Biochemist: Which surface does this minibinder cover on its target, an Activator of Hsp90 ATPase homologue 1/2-like C-terminal domain-containing protein from Leptospiraceae?

The target sequence is MNKQVLKVEKRISADPVRLFRAWLNVEDFSRWFLSGEMIGIDSVAMDPRPGGKFLINMTLDGKILPHEGEYITIDEPRKIVFTWRSHATENKDTLVTVTFSEVKASSTSNGLNEKPQTLVTLVHEELENDIQIKMHSQGWTNILEGLNYWMS

The starting binder is SRLRRRRRRAAREYRRFLIFLRELYEMMKRQGPDSPPYKELEDFIERLMDKFEKEFRELVEELEEEEQ

Folding the sequences together gives this model.
Amino acid sequence: MNKQVLKVEKRISADPVRLFRAWLNVEDFSRWFLSGEMIGIDSVAMDPRPGGKFLINMTLDGKILPHEGEYITIDEPRKIVFTWRSHATENKDTLVTVTFSEVKASSTSNGLNEKPQTLVTLVHEELENDIQIKMHSQGWTNILEGLNYWMS
Amino acid sequence: SRLRRRRRRAAREYRRFLIFLRELYEMMKRQGPDSPPYKELEDFIERLMDKFEKEFRELVEELEEEEQ
Repeated sequence: MNKQVLKVEKRISADPVRLFRAWLNVEDFSRWFLSGEMIGIDSVAMDPRPGGKFLINMTLDGKILPHEGEYITIDEPRKIVFTWRSHATENKDTLVTVTFSEVKASSTSNGLNEKPQTLVTLVHEELENDIQIKMHSQGWTNILEGLNYWMS
Repeated sequence: SRLRRRRRRAAREYRRFLIFLRELYEMMKRQGPDSPPYKELEDFIERLMDKFEKEFRELVEELEEEEQ
């Protein structure tokens, strides 16, 4: 009854293919995902294909916090769908969809120096309460800020 | 300097994270389910707030001393 949908968006000045591939390349992913002093990454393993699994071991205050899932859809460069399970989902699978939509350039630029812009949209479904929404809203917002920084 | 820029960045990250932890803690106290996972999470968040508040204050003091 209380299942809720979270949506987080960010416009990033990079083409969709570059952004898409950053999500599925383990070396790049480890560099931009969650960049910050409070939450780190211990290790990342991924098998980025439909049915492949991933494990992201994050750290917070010396504790390892496993985040696990399975890729369901990998549709380059437009969409990645995967399950997401952690302490913050009470170890139940949830569903995340990331889409990369090309955005038309602002009319204020002269066109000669326009950079592609992409709207990155993350929709997180099957979260069960406001606490889970709050935790993931903050986490995904920080993650997309990190992706934006990585592309700059 | 590079060290000063790193410390300023760290201070902003501490501040943001502490604001988030405080908001989450207040949500749990107002709405807190009776189940053990939320109580354990609430206790964990409280310990993190105490620890990171102390670290944040130390960092801010270092930044203020460098401005002298």

Structural biologist: Its two helices cover a target helix bearing Ile131, Lys134 and Met135, a loop with Glu37 and Met38, and the region around Leu60. These structures and binding changes are computed predictions, not observations. We compare each design with the parent, the best so far.

Biochemist: Should I worry about changing leucine 24 to phenylalanine?

Structural biologist: Yes, predicted binding is far worse. Leu24 rests against the target's Ile131, Lys134 and Met135, whereas the variant has no reliable placement. The ring may be too bulky here.

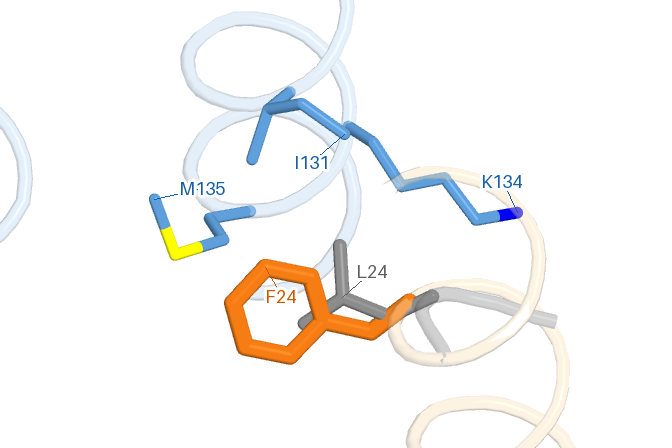
Leucine 24 (gray) to phenylalanine (orange), overlaid on the earlier pose, with target Ile131, Lys134 and Met135 (blue). Only one of the repeated predictions is pictured each time, with dashes for its possible hydrogen bonds; some don't hold up in repeat predictions, and the text doesn't count them.

Biochemist: Could phenylalanine 17 to isoleucine cost some grip?

Structural biologist: Yes, the modelled grip loosens greatly. Phe17 lies against the target's Met38 and Leu60; with isoleucine, the docking becomes uncertain. Hydrophobicity alone seems insufficient without the ring's reach and shape.

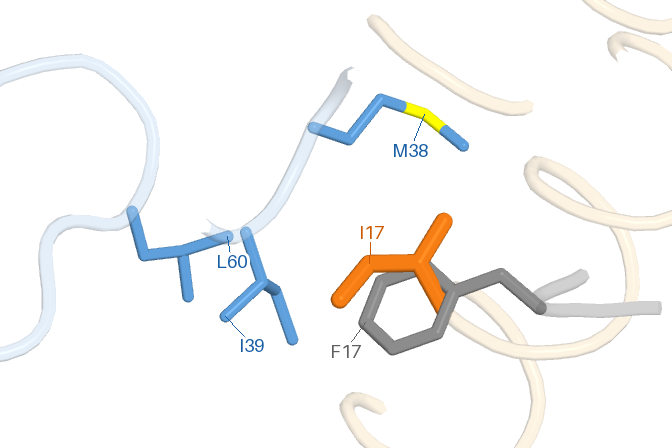
Phenylalanine 17 to isoleucine, with target Met38, Ile39 and Leu60.

Biochemist: Does glutamate 13 to aspartate bind better or worse?

Structural biologist: Far worse, by prediction. Glu13 hydrogen-bonds to the backbone of target Glu37, despite their like charges. Aspartate yields no dependable pose, perhaps because it is a carbon shorter.

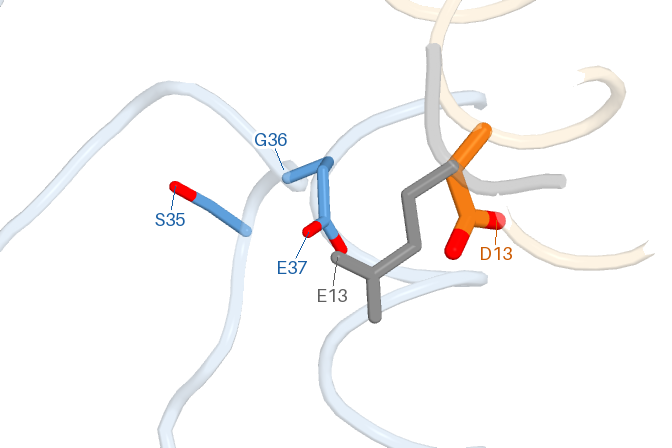
Glutamate 13 to aspartate, with target Ser35, Gly36 and Glu37.

Biochemist: How do you rate alanine 10 to leucine, glutamate 13 to aspartate and phenylalanine 20 to tryptophan together?

Structural biologist: They hurt predicted binding badly. In the parent, Ala10 and Glu13 meet target Glu37, while Phe20 contacts target Lys134, Met135 and Gln138. The variant cannot be placed confidently. Aspartate alone already does that, so we cannot judge the two larger side chains.

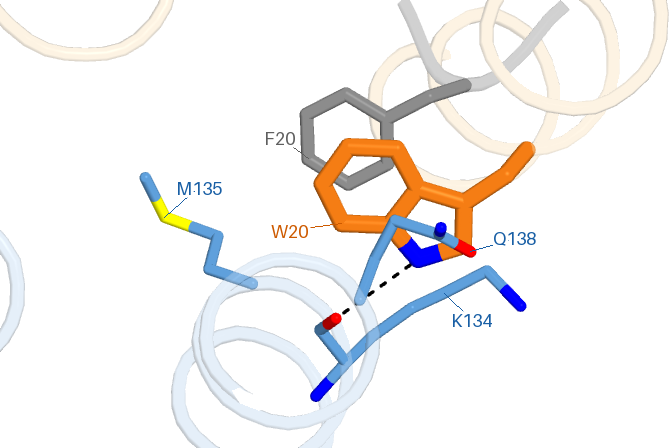
Phenylalanine 20 to tryptophan, with target Lys134, Met135 and Gln138.

Biochemist: Might arginine 9 to tyrosine wreck binding?

Structural biologist: No, it should enhance it, according to the prediction, and this becomes the parent. Arg9 grazes target Tyr149, tyrosine only brushes target Glu37, and binder Tyr38 loses its hydrogen bond to target Glu90. Those contacts don't explain the gain.

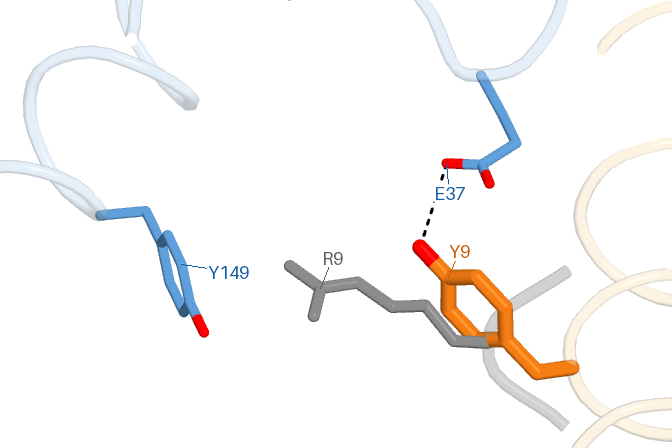
Arginine 9 to tyrosine, with target Glu37 and Tyr149.

Biochemist: Would glutamate 13 to tyrosine loosen the hold?

Structural biologist: Yes, the computed hold weakens. Glu13 now leans on target Glu37. Tyrosine keeps that contact and adds target Met38, while binder Phe17 reaches target Ile39. The extra packing apparently cannot replace what glutamate offers.

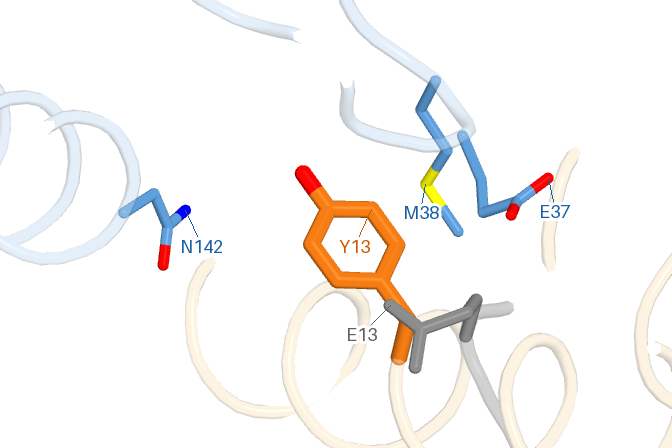
Glutamate 13 to tyrosine, with target Glu37, Met38 and Asn142.

Biochemist: Is a design with tyrosine 14 to leucine, glutamate 23 to aspartate and lysine 51 to alanine worth ordering?

Structural biologist: Its predicted binding drops sharply. Leucine retains little of Tyr14's packing on target Met38, aspartate preserves the salt bridge to target Lys134, and alanine gives up the one to target Asp61. The binder shifts, and its Phe17 leaves target Leu60. No single change can be blamed.

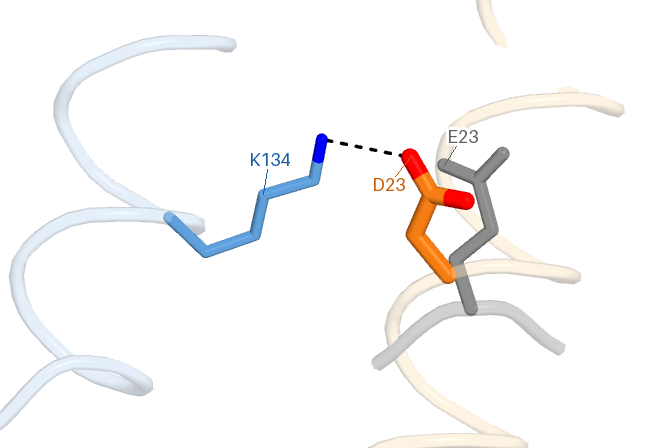
Glutamate 23 to aspartate, with target Lys134.

Biochemist: Leucine 41 to glutamate: helps, hurts or neutral?

Structural biologist: It helps in the model, giving a new parent. Leu41 touches target Met135, while glutamate has no lasting contact. Binder Arg5 gains hydrogen bonds to target Tyr149 and Ser152, although some packing by binder Glu13, Phe17 and Leu24 goes. The benefit may come indirectly, from how the binder settles.

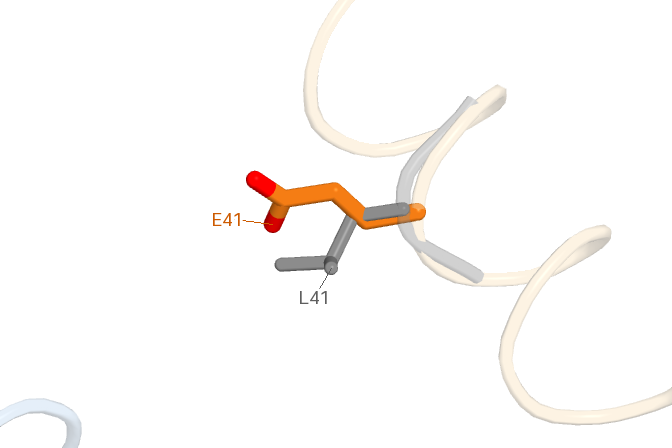
Leucine 41 to glutamate, with the old binder overlaid on the new pose.

Biochemist: Is glutamate 58 to lysine cause for concern?

Structural biologist: No, it seems to leave predicted binding alone. Neither side chain steadily touches the target, which may explain why reversing the charge matters little here. The parent stays.

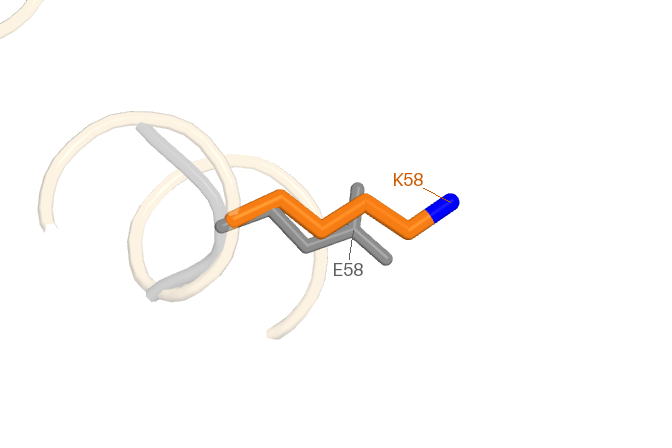
Glutamate 58 to lysine, with no target residue close enough to draw.

Biochemist: Could phenylalanine 17 to asparagine weaken the grip?

Structural biologist: Yes, the predicted grip is much weaker. Phe17 here contacts target Met38 and Ile39. Asparagine keeps Met38 and hydrogen-bonds to target Asn142, but loses Ile39. Binder Arg5 and Tyr9 also lose hydrogen bonds. As with isoleucine, the hydrophobic patch seems to need the ring.

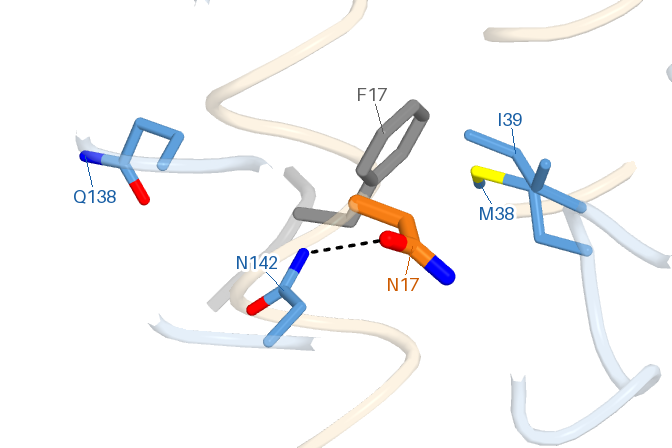
Phenylalanine 17 to asparagine, with target Met38, Ile39, Gln138 and Asn142.

Biochemist: On this parent, is glutamate 13 to tyrosine better or worse?

Structural biologist: Much worse, the model says. Glu13 now hydrogen-bonds to target Ser35, and tyrosine leaves the binding position uncertain. A bulky ring probably cannot reproduce that polar fit.

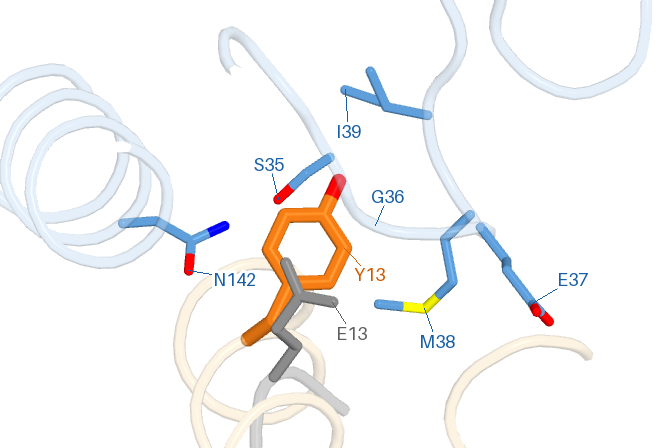
Glutamate 13 to tyrosine, with target Ser35, Glu37, Met38 and Asn142.

Biochemist: And your rating for glutamate 13 to aspartate here?

Structural biologist: It severely hurts predicted binding. In place of glutamate's bond to target Ser35, there is no trustworthy pose. Aspartate keeps the charge, so length and geometry seem to matter.

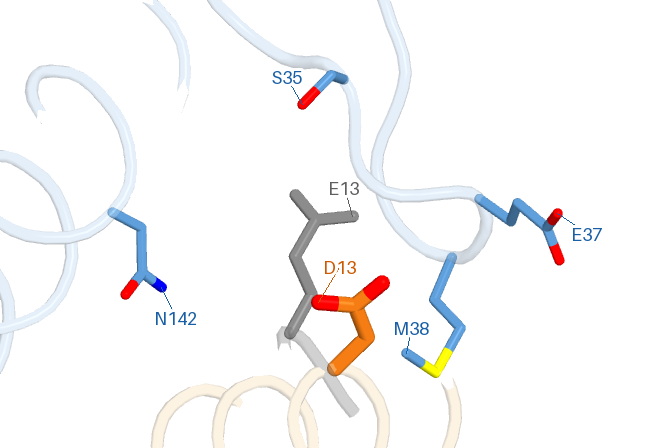
Glutamate 13 to aspartate, with target Ser35, Glu37, Met38 and Asn142.

Biochemist: I'm worried about aspartate 50 to asparagine. Should I be?

Structural biologist: No, computed binding is about the same. Neither residue holds a target contact, so the charge seems dispensable. We keep the parent.

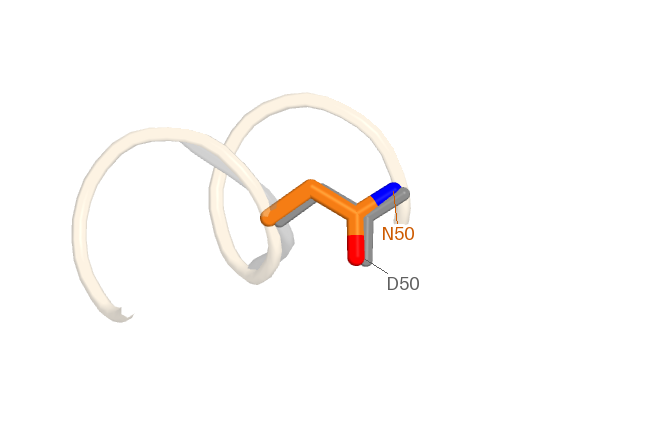
Aspartate 50 to asparagine, with no target residue close enough to draw.

Biochemist: Could phenylalanine 20 to tyrosine, proline 37 to threonine and glutamate 46 to arginine together cost grip?

Structural biologist: No, the modelled grip tightens, and all three carry forward. Phe20 contacts target Lys134, Met135 and Gln138; tyrosine keeps Met135 and hydrogen-bonds to target His87. Binder positions 37, in the loop, and 46, in the second helix, make no steady contact before or after. Binder Arg12 gains a salt bridge to target Glu145 and binder Glu13 engages target Asn142, while the binder's Arg5 and Tyr9 lose hydrogen bonds. The new hydroxyl plausibly helps, but its contribution isn't isolated.

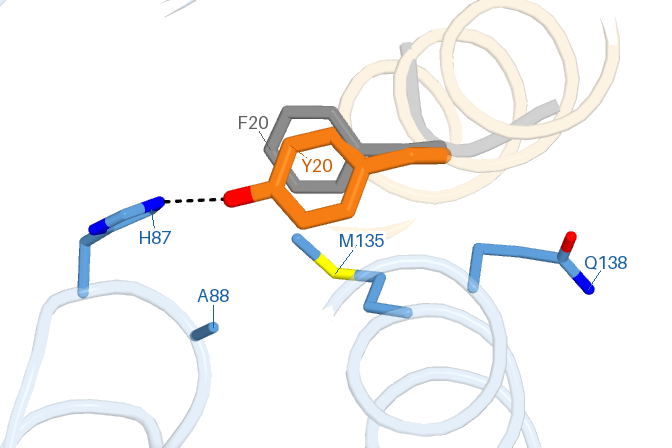
Phenylalanine 20 to tyrosine, with the old binder overlaid on the new pose and target His87, Ala88, Met135 and Gln138.

Biochemist: Would a glutamate 53 to glycine variant bind better or worse?

Structural biologist: Predicted binding falls steeply. Neither residue has a steady target contact, yet binder Glu13 loses its bond to target Ser35. Glycine may destabilize the second helix and disturb the interface indirectly.

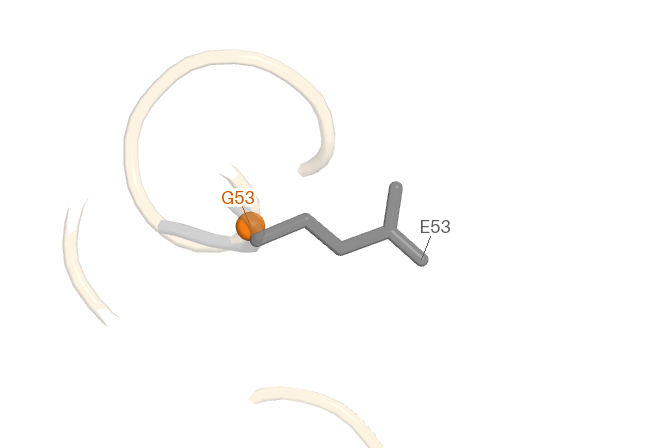
Glutamate 53 to glycine, with no target residue close enough to draw.

Biochemist: How does glutamate 58 to lysine rate on this parent?

Structural biologist: It hurts predicted binding greatly, despite being neutral earlier. Again neither residue steadily meets the target, so the contacts offer no explanation.

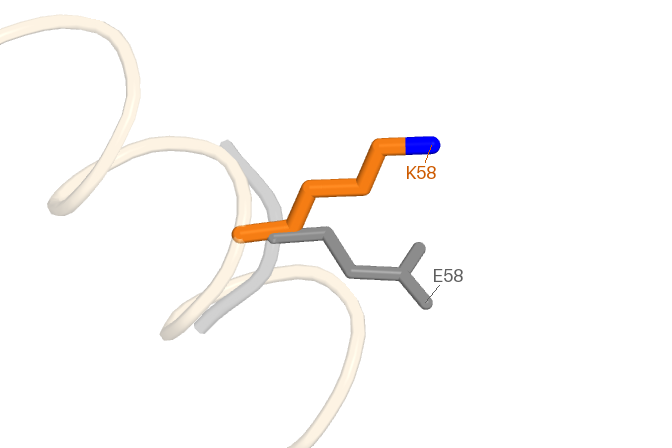
Glutamate 58 to lysine, with no target residue near enough to show.

Biochemist: Which design is best overall?

Structural biologist: The one carrying Tyr9, Tyr20, Thr37, Glu41 and Arg46. It is predicted to bind far better than the start, with a confidently modelled interface.

Its sequence is SRLRRRRRYAAREYRRFLIYLRELYEMMKRQGPDSPTYKEEEDFIRRLMDKFEKEFRELVEELEEEEQ

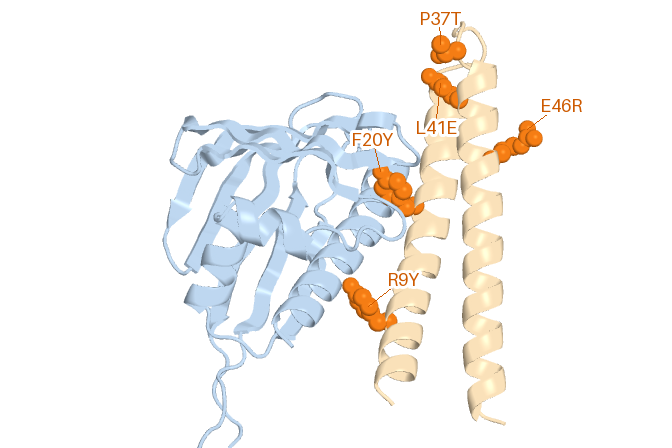
The final complex, with the target pale blue, the binder pale orange and changed side chains as orange spheres.

Biochemist: So what does this target want from a binder?

Structural biologist: The predictions favor hydrophobic packing bordered by well-placed polar groups, mostly on the binder's first helix. They favor Phe17 against target Met38, Ile39 and Leu60, Leu24 against target Met135, and the full length of Glu13 reaching target Ser35.

The best model also places binder Tyr20 by target His87, binder Tyr9 against target Glu145, Gly146 and Tyr149, and the binder's Arg12 and Arg16 in salt bridges with target Glu145. Binder Tyr14 and Phe52 cover target Met38, while binder Phe44 and Leu48 cover target Leu60. Most of those contacts aren't tested individually.

On the binder, the predictions favor glutamate over leucine at 41, and argue against smaller residues at 17, aspartate or tyrosine at 13, phenylalanine at 24 and glycine at 53. Even away from the interface, as at 58, a change tolerated in one parent may be costly in another.